Editing an antibody Fv against the nucleoid-associated protein PERMA_0533

The starting design is an antibody Fv whose loops, in the model, straddle a glycine-rich turn of PERMA_0533, a nucleoid-associated protein from Hydrogenothermaceae. All structures and binding outcomes here are computed, and none has been measured.

Target: MFNLGNLGEMMKMMKSMQENIEKAKEELRKEEIVVEVGGGMVKVILNGLGEIKDVLIDKTLLTEDNHEILQDLLVAAFNEANRRTKEVMGEKMTQAAGLPSNIPGLGNLF

Starting design: VH: QVQLVQSGGGVVQPGRSLKLSCLASGYTITEASMNWVKQRPGRGLEWIGRIDSDSDYTHYNQDFKDRFTISRDKSKNTLYLQMNSLRPEDTAVYYCARFESLSLQDWGQGTLVTVSS VL: DIQMTQSPSTLSASVGDRVTITCKASENIYTLLSWYQQKPGKAPKLLIYGASNLQTGVPSRFSGSGSGTDFTLTISSLQPDDFATYYCGQQIRDVYTFGQGTKVEVK

This is the structural model for those sequences.
């Protein structure tokens, strides 16, 4: 079915796509996402690949009376971080793969 | 010392727009989340919304999200409130406020907006 | 949204009186409550944060207490400078809400 010319062109296209995807991952690692909840009480800093770099907590929350609200704020921050990461990653990987960027939910595939 | 100096108020007709300004000094405006608070004459305090400290993410009281937009200009160290489609019930004093240590610690002097024919 | 209910709405008092203002939250806000003082024509001023912590520069006659849903602001001996409107406020979620205010006026 394939002649050598067709196979060579297909392999060249696949290599180009692979290189674009790897470049996109590198760019995502350099991006900064900052999630802030509770008006600034808790912040989570991560990159576009979802790697968490820092967690910042207002020290006034660090009391026994506040441990439950701190847990709630952390859950909210991590869920929002996950949501933001999927959105940013999906847009970047869609561009790298040459797919339309307007496909809802595409970021979840990566 | 943190100071918030407000400007941009005035008398406007219903349906018009205004943009309020809040100039910060004594800190960089991206070091803390910034808030807008409304107070109608003879009434209590009503929170409008905020912008996060390190990002442009905004949060709004449901009553304002359709007509009011919070933004800032980092290069001018200035917070903004864009108010569109103004109504007579928007007549109020508007405060900007800085969040610090679990509270709205620093307040601007307030800006009067009057919406009337 | 968490509703904050203050009582009383208005309070008449004399210099030297012990004044107590209460604030009730519609759900548990732990100790994440602030008290503000406002005089006519002026911006609100923070008095107390975290239910009981006195802000720098606030006279020691002011104190706060409570946790959960029930909170109290106390002025141990009212001074002429203390005739004002007082608000409680909270931001345990991403939405600030304030009590309706308590006006402390001359008896």
């Amino acid at each position: 079915m394939f002649n050598l010319g067709n196979l060579g062109e297909m392999m060249k296209m696949m290599k180009s796509m692979q290189e674009n995807i790897e470049k996109a991952k590198e760019e995502l690692r350099k991006e900064e996402i900052v999630v802030e909840v509770g008006g600034g009480m808790v912040k989570v800093i991560l990159n576009g690949l979802g790697e968490i770099k820092d967690v910042l907590i207002d020290k006034t929350l660090l009391t026994e009376d506040n441990h439950e609200i701190l847990q709630d704020l952390l859950v909210a921050a991590f869920n929002e971080a996950n949501r933001r990461t999927k959105e940013v990653m999906g847009e970047k990987m869609t561009q790298a793969a040459g797919l339309p960027s307007n496909i809802p939910g595409l970021g979840n595939l990566f | 010392q943190v100071q918030l100096v407000q400007s941009g108020g005035g008398v406007v007709q219903p349906g018009r727009s205004l943009k309020l300004s809040c100039l910060a000094s004594g800190y960089t405006i991206t070091e803390a989340s910034m808030n807008w608070v409304k107070q109608r004459p003879g009434r209590g305090l009503e929170w409008i919304g905020r912008i996060d400290s390190d990002s442009d993410y905004t949060h709004y009281n449901q009553d304002f999200k359709d007509r009011f937009t919070i933004s800032r200009d980092k290069s001018k160290n200035t917070l903004y409130l864009q108010m569109n489609s103004l109504r007579p019930e928007d007549t109020a004093v508007y405060y900007c406020a800085r969040f610090e240590s679990l509270s709205l610690q620093d307040w601007g002097q307030g800006t009067l907006v009057t919406v009337s024919s | 949204d968490i509703q904050m209910t203050q009582s009383p709405s208005t309070l008449s008092a004399s210099v030297g009186d012990r004044v107590t203002i209460t604030c009730k939250a519609s759900e548990n806000i732990y100790t994440l409550l602030s008290w503000y003082q406002q005089k006519p024509g002026k911006a609100p001023k923070l008095l107390i944060y975290g239910a009981s912590n006195l802000q720098t520069g606030v006279p020691s006659r002011f104190s706060g207490s409570g946790s959960g849903t029930d909170f109290t602001l106390t002025i141990s001996s009212l001074q002429p400078d203390d005739f004002a409107t007082y608000y409680c406020g909270q931001q345990i979620r991403d939405v600030y809400t304030f009590g309706q205010g308590t006006k402390v006026e001359v008896k």

Binder residues are marked HC (heavy chain) or LC (light chain), and unmarked residues belong to the target. Numbering is sequential along each chain. CDR-H2 lies along the strand bearing V34 and E36 and reaches K43 and the helical R84. CDR-H3 covers G39, G40 and M41, while CDR-L1 and CDR-L3 meet a patch around M41, L61 and I69. Each variant is made from, and compared with, the best design so far, called the reference.

1. HC D54 touches V34 and salt-bridges K43, HC S101 grazes D58, and LC D94 grazes V37 and G38. What do HC D54F, HC S101T and LC D94N do? Result: They are predicted to be neutral and are not kept. HC F54 retains V34 and hydrogen-bonds to E36 through its backbone, so the K43 salt bridge appears dispensable.

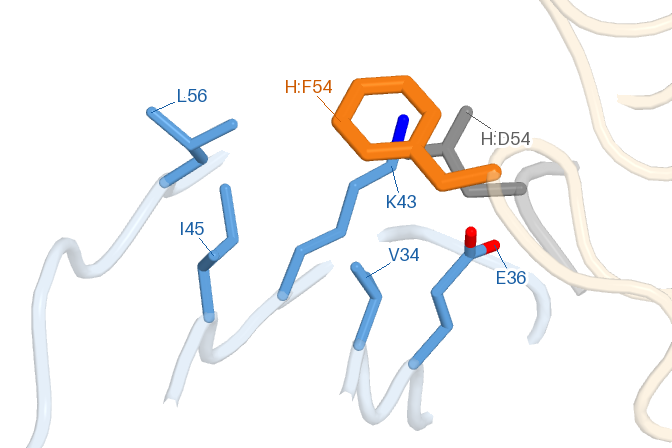
HC D54F near V34, E36 and K43, with the old side chain gray, the new one orange and target residues blue. These views use one predicted model apiece and draw its polar contacts as dashes; the text goes by what most predictions agree on, which may be fewer bonds.

2. HC R50 rests on G39, LC Y30 on E68 and I69, and LC L32 on M41, L61 and I69. How do HC R50N, LC Y30H and LC L32H fare? Result: The modelled interface deteriorates, and the binder cannot be placed reliably. Polar histidine may suit the hydrophobic patch poorly, though no edit is tested alone.

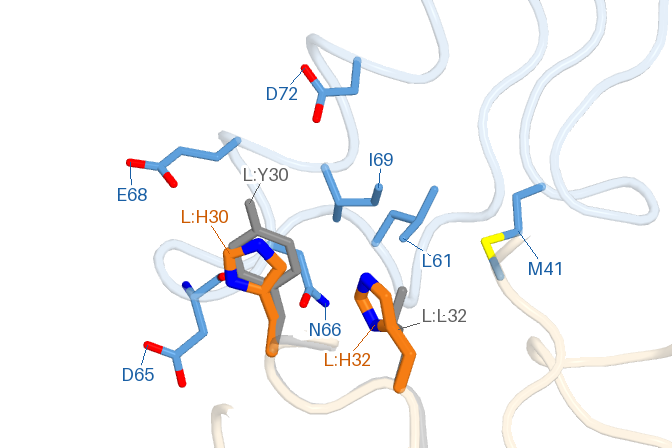
LC Y30H and LC L32H near M41, L61, E68 and I69.

3. Framework residue LC Y49 only brushes T60, and LC Y96 in CDR-L3 has no lasting target contact. What follows from LC Y49G and LC Y96E? Result: The modelled interface improves, making this the reference. Neither new residue holds the target, but the binder shifts: LC Y30 gains D72, HC F99 gains G38, and HC S33 and HC R50 leave G39. The contacts do not explain the gain.

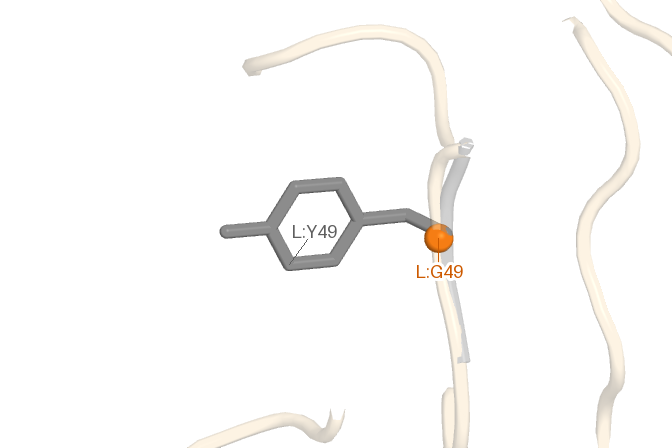
LC Y49G, with no target residue close enough to draw.

4. HC D54 salt-bridges K43 beside the like-charged E36, HC L102 touches M41, and LC R93 now pairs with D72. What about HC D54N, HC L102S and LC R93Y? Result: The predicted effect is neutral, so the reference stands. In a shifted pose, HC N54 hydrogen-bonds to E32, HC S102 touches M41 and T60, and LC Y93 meets I69. These contacts may offset the lost salt bridges.

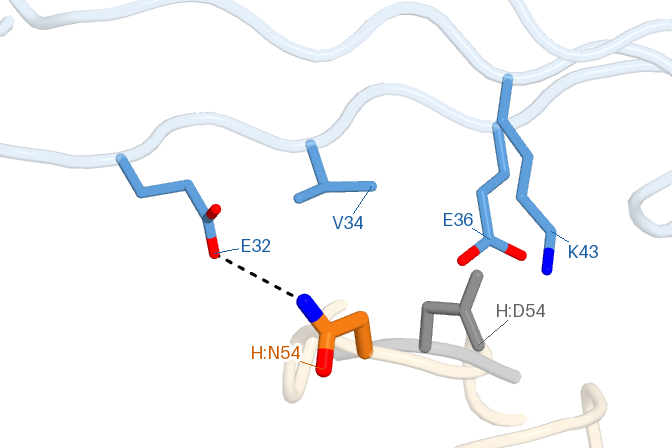
HC D54N near E32, V34, E36 and K43.

5. HC D52 lies against E36 despite their shared charge, LC Y30 covers E68, I69 and D72, and LC T31 skims I69. How does the model respond to HC D52K, LC Y30H and LC T31W? Result: They are predicted to be strongly deleterious, leaving no dependable pose. Lysine might complement E36, but R84 is also nearby and could repel it. Either CDR-L1 edit could equally be responsible.

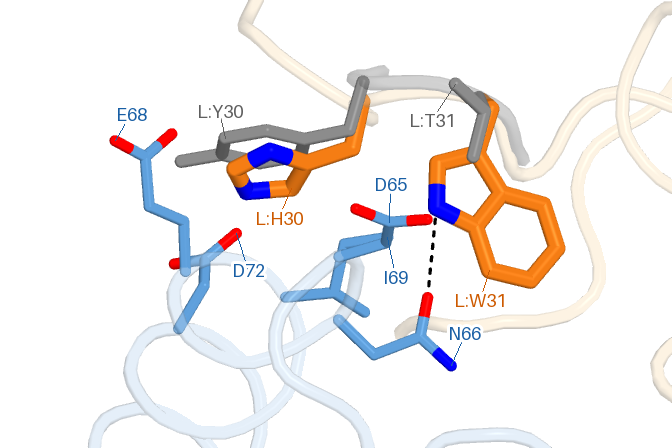
LC Y30H and LC T31W near D65, N66, E68 and I69.

6. With HC D52 against E36 and HC L102 against M41, what do HC D52E and HC L102S bring? Result: The modelled interface is about as good as before, and the edits are set aside. The longer HC E52 reaches R84 to form a salt bridge, but HC D54 loses K43 and HC S102 only grazes M41 and T60. Gains and losses seem to cancel.

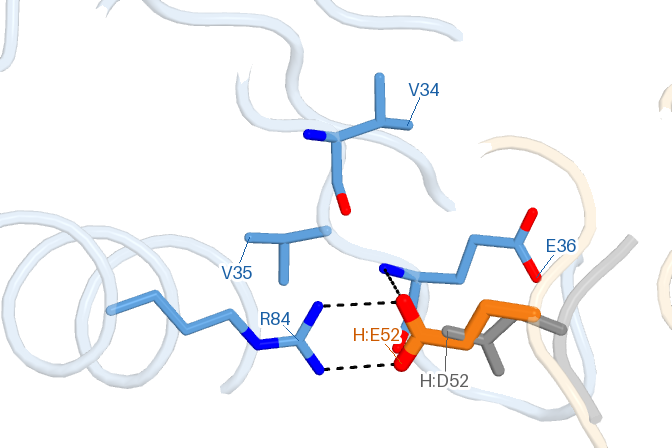
HC D52E near E36 and R84.

7. HC D52 and HC D54 both sit near E36, and the latter pairs with K43. What happens with HC D52H and HC D54Q? Result: The modelled interface deteriorates sharply, and the binder's placement becomes uncertain. Variants 1 and 4 tolerate an uncharged HC 54, so suspicion falls more on HC 52.

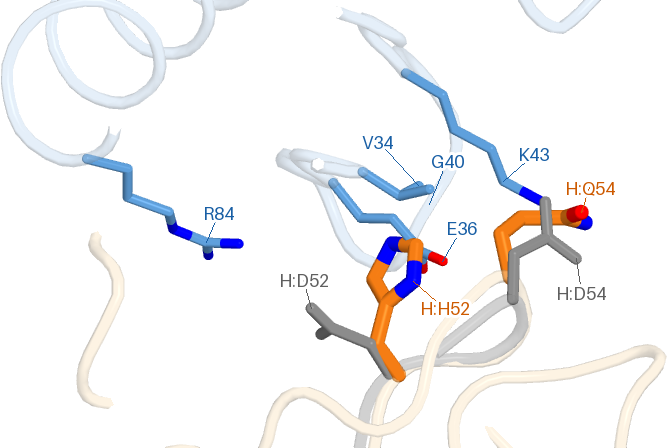
HC D52H and HC D54Q near E36, K43 and R84.

8. The same aspartates by E36 and K43 change along with LC Y30, which covers E68, I69 and D72. What is the effect of HC D52N, HC D54Q and LC Y30N? Result: It is predicted to be strongly deleterious, with no trustworthy pose. Asparagine keeps aspartate's shape, hinting that charge matters at HC 52, although the accompanying edits blur this reading.

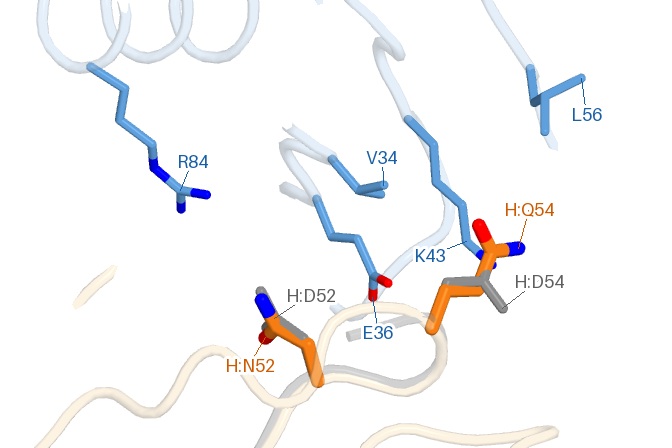
HC D52N and HC D54Q near E36, K43 and R84.

9. HC D52 touches E36, HC S53 hydrogen-bonds to E36 and K43, and LC L32 touches I69. Where do HC D52Q, HC S53L and LC L32R lead? Result: The modelled interface deteriorates greatly, and no clear pose emerges. Possible causes include losing the acid, losing serine's hydroxyl and pushing a charge into the hydrophobic patch.

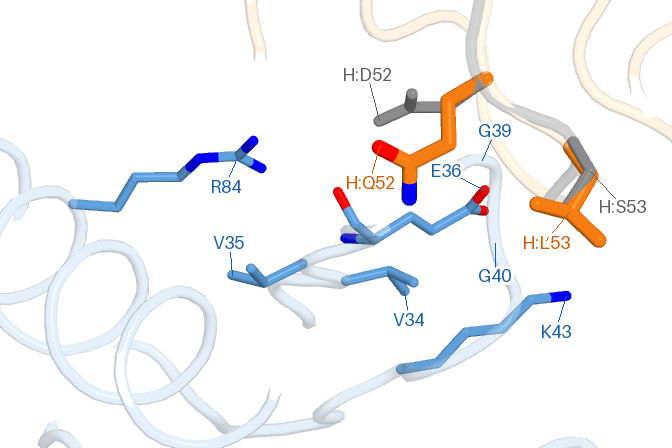
HC D52Q and HC S53L near E36, K43 and R84.

10. HC D52 touches E36, HC L102 touches M41, and LC E96 has no lasting target contact. What do HC D52E, HC L102S and LC E96W do together? Result: They are predicted to be beneficial and give the new reference. The pose shifts, HC E52 pairs with R84, HC R50 pairs with E36, and HC S102 hydrogen-bonds to D58 and T60. Only LC W96 separates this from variant 6, so it makes the difference in this background. It has no steady target contact and may act by supporting neighbouring loops.

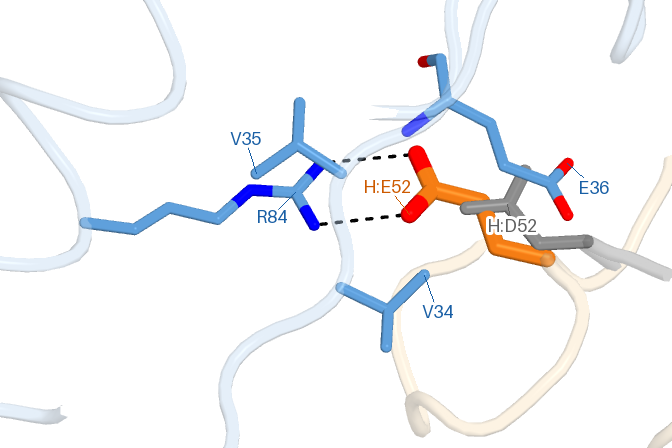
HC D52E beside E36 and R84.

11. HC S33 skims E36 and G39, HC S102 hydrogen-bonds to D58 and T60, and LC Y30 covers E68 and I69. How do HC S33R, HC S102G and LC Y30L fare? Result: The set is predicted to be strongly deleterious, and the pose is unresolved. Arginine may crowd the glycine turn, while the other edits remove a hydroxyl and an aromatic side chain from the interface.

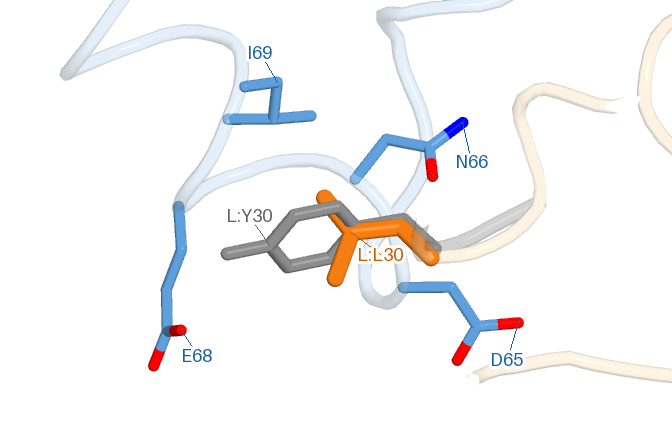
LC Y30L near E68 and I69.

12. HC Y57 leans on R84 and hydrogen-bonds to E87, while LC T31 touches D65 and hydrogen-bonds to N66. What comes of HC Y57N and LC T31V? Result: The modelled interface deteriorates steeply. HC N57 hardly reaches R84, and LC V31 keeps D65 but loses the bonds to N66. Valine matches threonine's size without its hydroxyl, so polarity may matter here, though the lost tyrosine could also explain the drop.

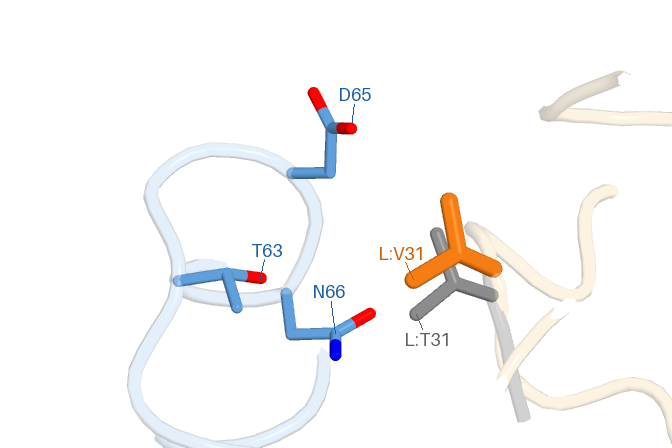
LC T31V near D65 and N66.

13. LC L32 contacts M41, T60, L61, N66 and I69, whereas LC G49 and LC V95 have no steady target contacts. What do LC L32I, LC G49Y and LC V95G change? Result: The modelled interface improves, and all are carried forward. LC I32 keeps M41 and L61, and the restored LC Y49 brushes T60. Elsewhere, HC S102 adds a hydrogen bond to D58, LC Y30 bonds to E68, and LC R93 pairs with D72. The benefit may be indirect and cannot be assigned to one edit.

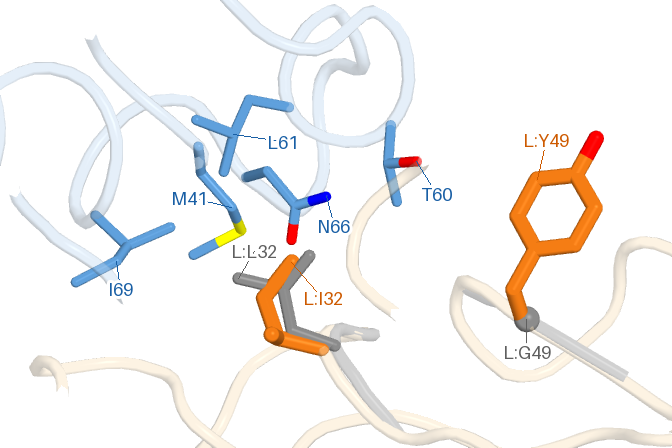
LC L32I and LC G49Y near M41, T60, L61 and I69.

14. HC E31 grazes K43, HC H59 grazes E36 and R84, and the HC S101 backbone bonds to D58. What about HC E31L, HC H59R and HC S101T? Result: The prediction is neutral, and the reference stays. HC T101 adds contact with K59. HC R59 bonds to the E36 backbone but approaches the positive R84, which may cancel the gain.

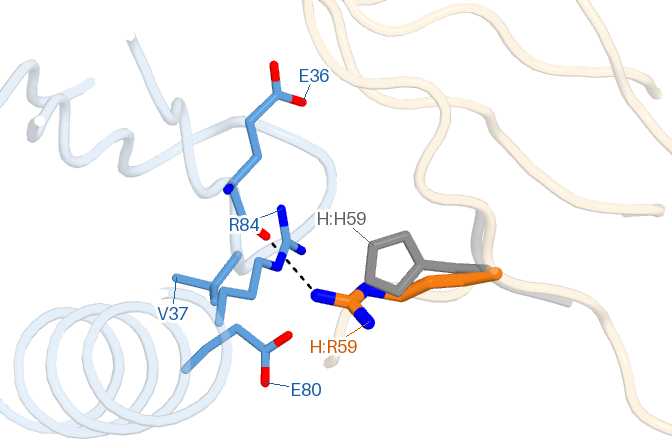
HC H59R near E36 and R84.

15. HC T30 has no lasting target contact, LC I32 touches M41 and L61, and LC R93 pairs with D72. What follows from HC T30N, LC I32L and LC R93Y? Result: The modelled interface holds roughly level, and the edits are not kept. LC L32 regains N66 and I69, and LC Y93 trades D72 for I69. Either aliphatic residue seems acceptable at LC 32, and the D72 salt bridge again looks replaceable.

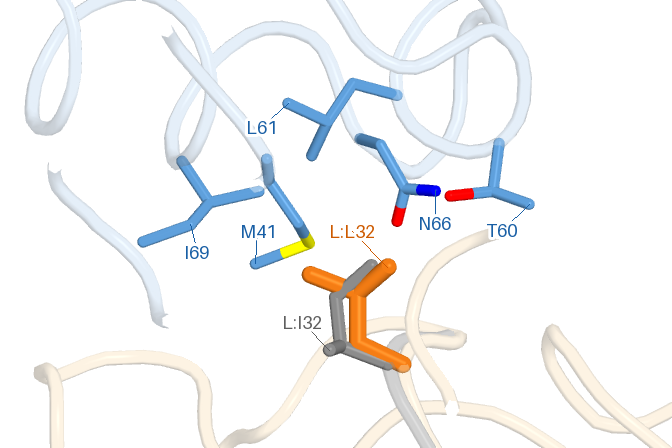
LC I32L near M41, L61, N66 and I69.

16. HC S33 skims E36 and G39, HC F99 covers G39 through M41, and HC S101 bonds to D58. How do HC S33G, HC F99W and HC S101Y turn out? Result: They are predicted to be deleterious. HC W99 adds a hydrogen bond to G39 and HC Y101 touches K59, but HC G33 loses contact and HC S102 loses its backbone bond to D58. The larger rings may displace CDR-H3.

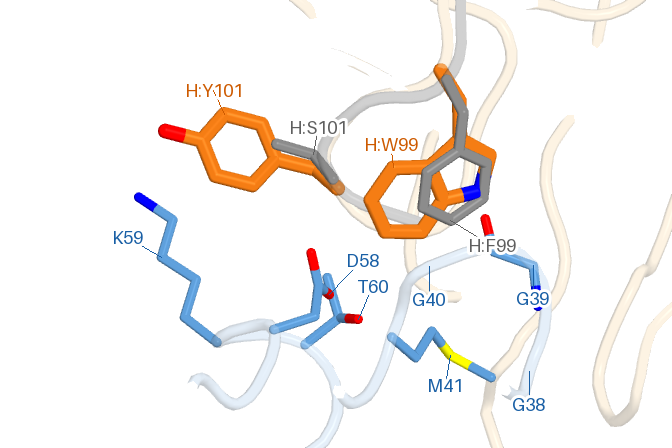
HC F99W and HC S101Y near G39, M41, D58 and K59.

17. HC S102 touches M41 and bonds to D58 and T60, while LC G50 in CDR-L2 has no steady target contact. What do HC S102G and LC G50I do? Result: The modelled interface deteriorates. LC I50 reaches T60, but HC G102 makes none of serine's hydrogen bonds and LC I32 loses L61. The new hydrophobic contact probably cannot repay these losses.

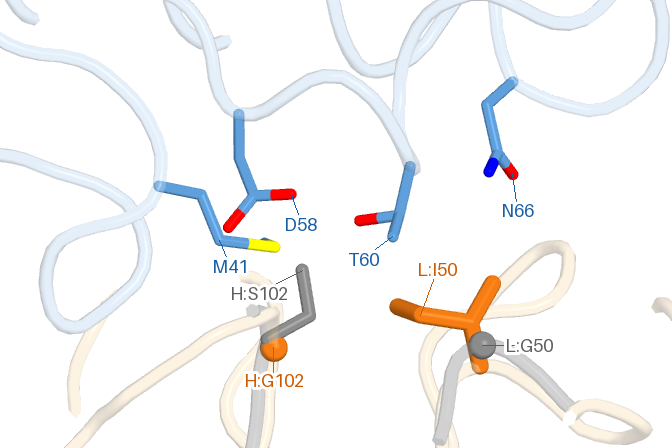
HC S102G and LC G50I near M41, D58 and T60.

18. HC R50 salt-bridges E36 and rests on G39, HC Y57 engages R83 and R84, and LC I92 touches I69. What is the outcome of HC R50L, HC Y57E and LC I92F? Result: They are predicted to be strongly deleterious. LC F92 keeps I69, but HC L50 only skims G39, and HC E57 finds no steady partner despite the nearby arginines. The lost E36 salt bridge and tyrosine contacts are plausible causes.

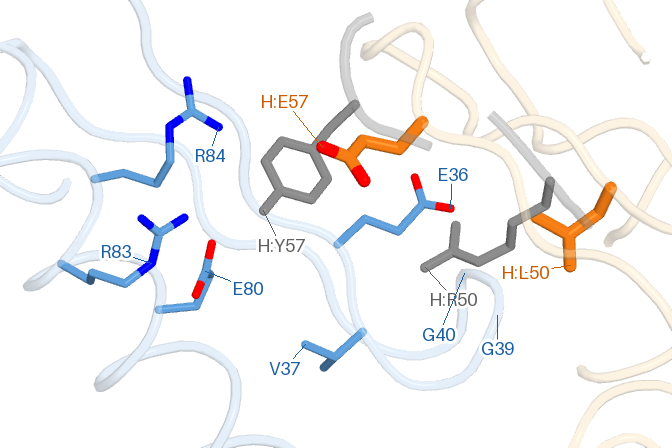
HC R50L and HC Y57E near E36, G39, R83 and R84.

The best design is variant 13, with a confidently modelled interface that is predicted to be far better than the starting one. Its net edits are HC D52E, HC L102S, LC L32I, LC V95G and LC Y96W.

Final design: VH: QVQLVQSGGGVVQPGRSLKLSCLASGYTITEASMNWVKQRPGRGLEWIGRIESDSDYTHYNQDFKDRFTISRDKSKNTLYLQMNSLRPEDTAVYYCARFESSSLQDWGQGTLVTVSS VL: DIQMTQSPSTLSASVGDRVTITCKASENIYTILSWYQQKPGKAPKLLIYGASNLQTGVPSRFSGSGSGTDFTLTISSLQPDDFATYYCGQQIRDGWTFGQGTKVEVK

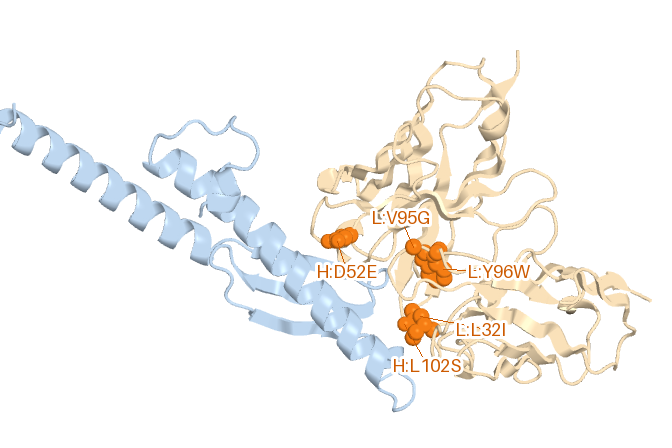
The final complex, with the target pale blue, the binder pale orange and side chains that differ from the start as orange spheres.

Most edits come in groups, so what this target wants is largely inferred. Around E36, K43 and R84, the predictions favor arginine at HC 50, an acid at HC 52, serine at HC 53 and tyrosine at HC 57. They favor phenylalanine at HC 99 over the glycine turn and serine at HC 102 beside D58 and T60. On the light chain they favor tyrosine at LC 30 against E68 and I69, threonine at LC 31 for N66, and isoleucine or leucine at LC 32 against M41 and L61. Tryptophan at LC 96 appears to help indirectly, while HC 54 and LC 93 tolerate change.

The predictions argue against removing the HC 52 acid, replacing either of those tyrosines, putting polar or charged residues at LC 32, using glycine at HC 102 and adding bulk over the glycine turn.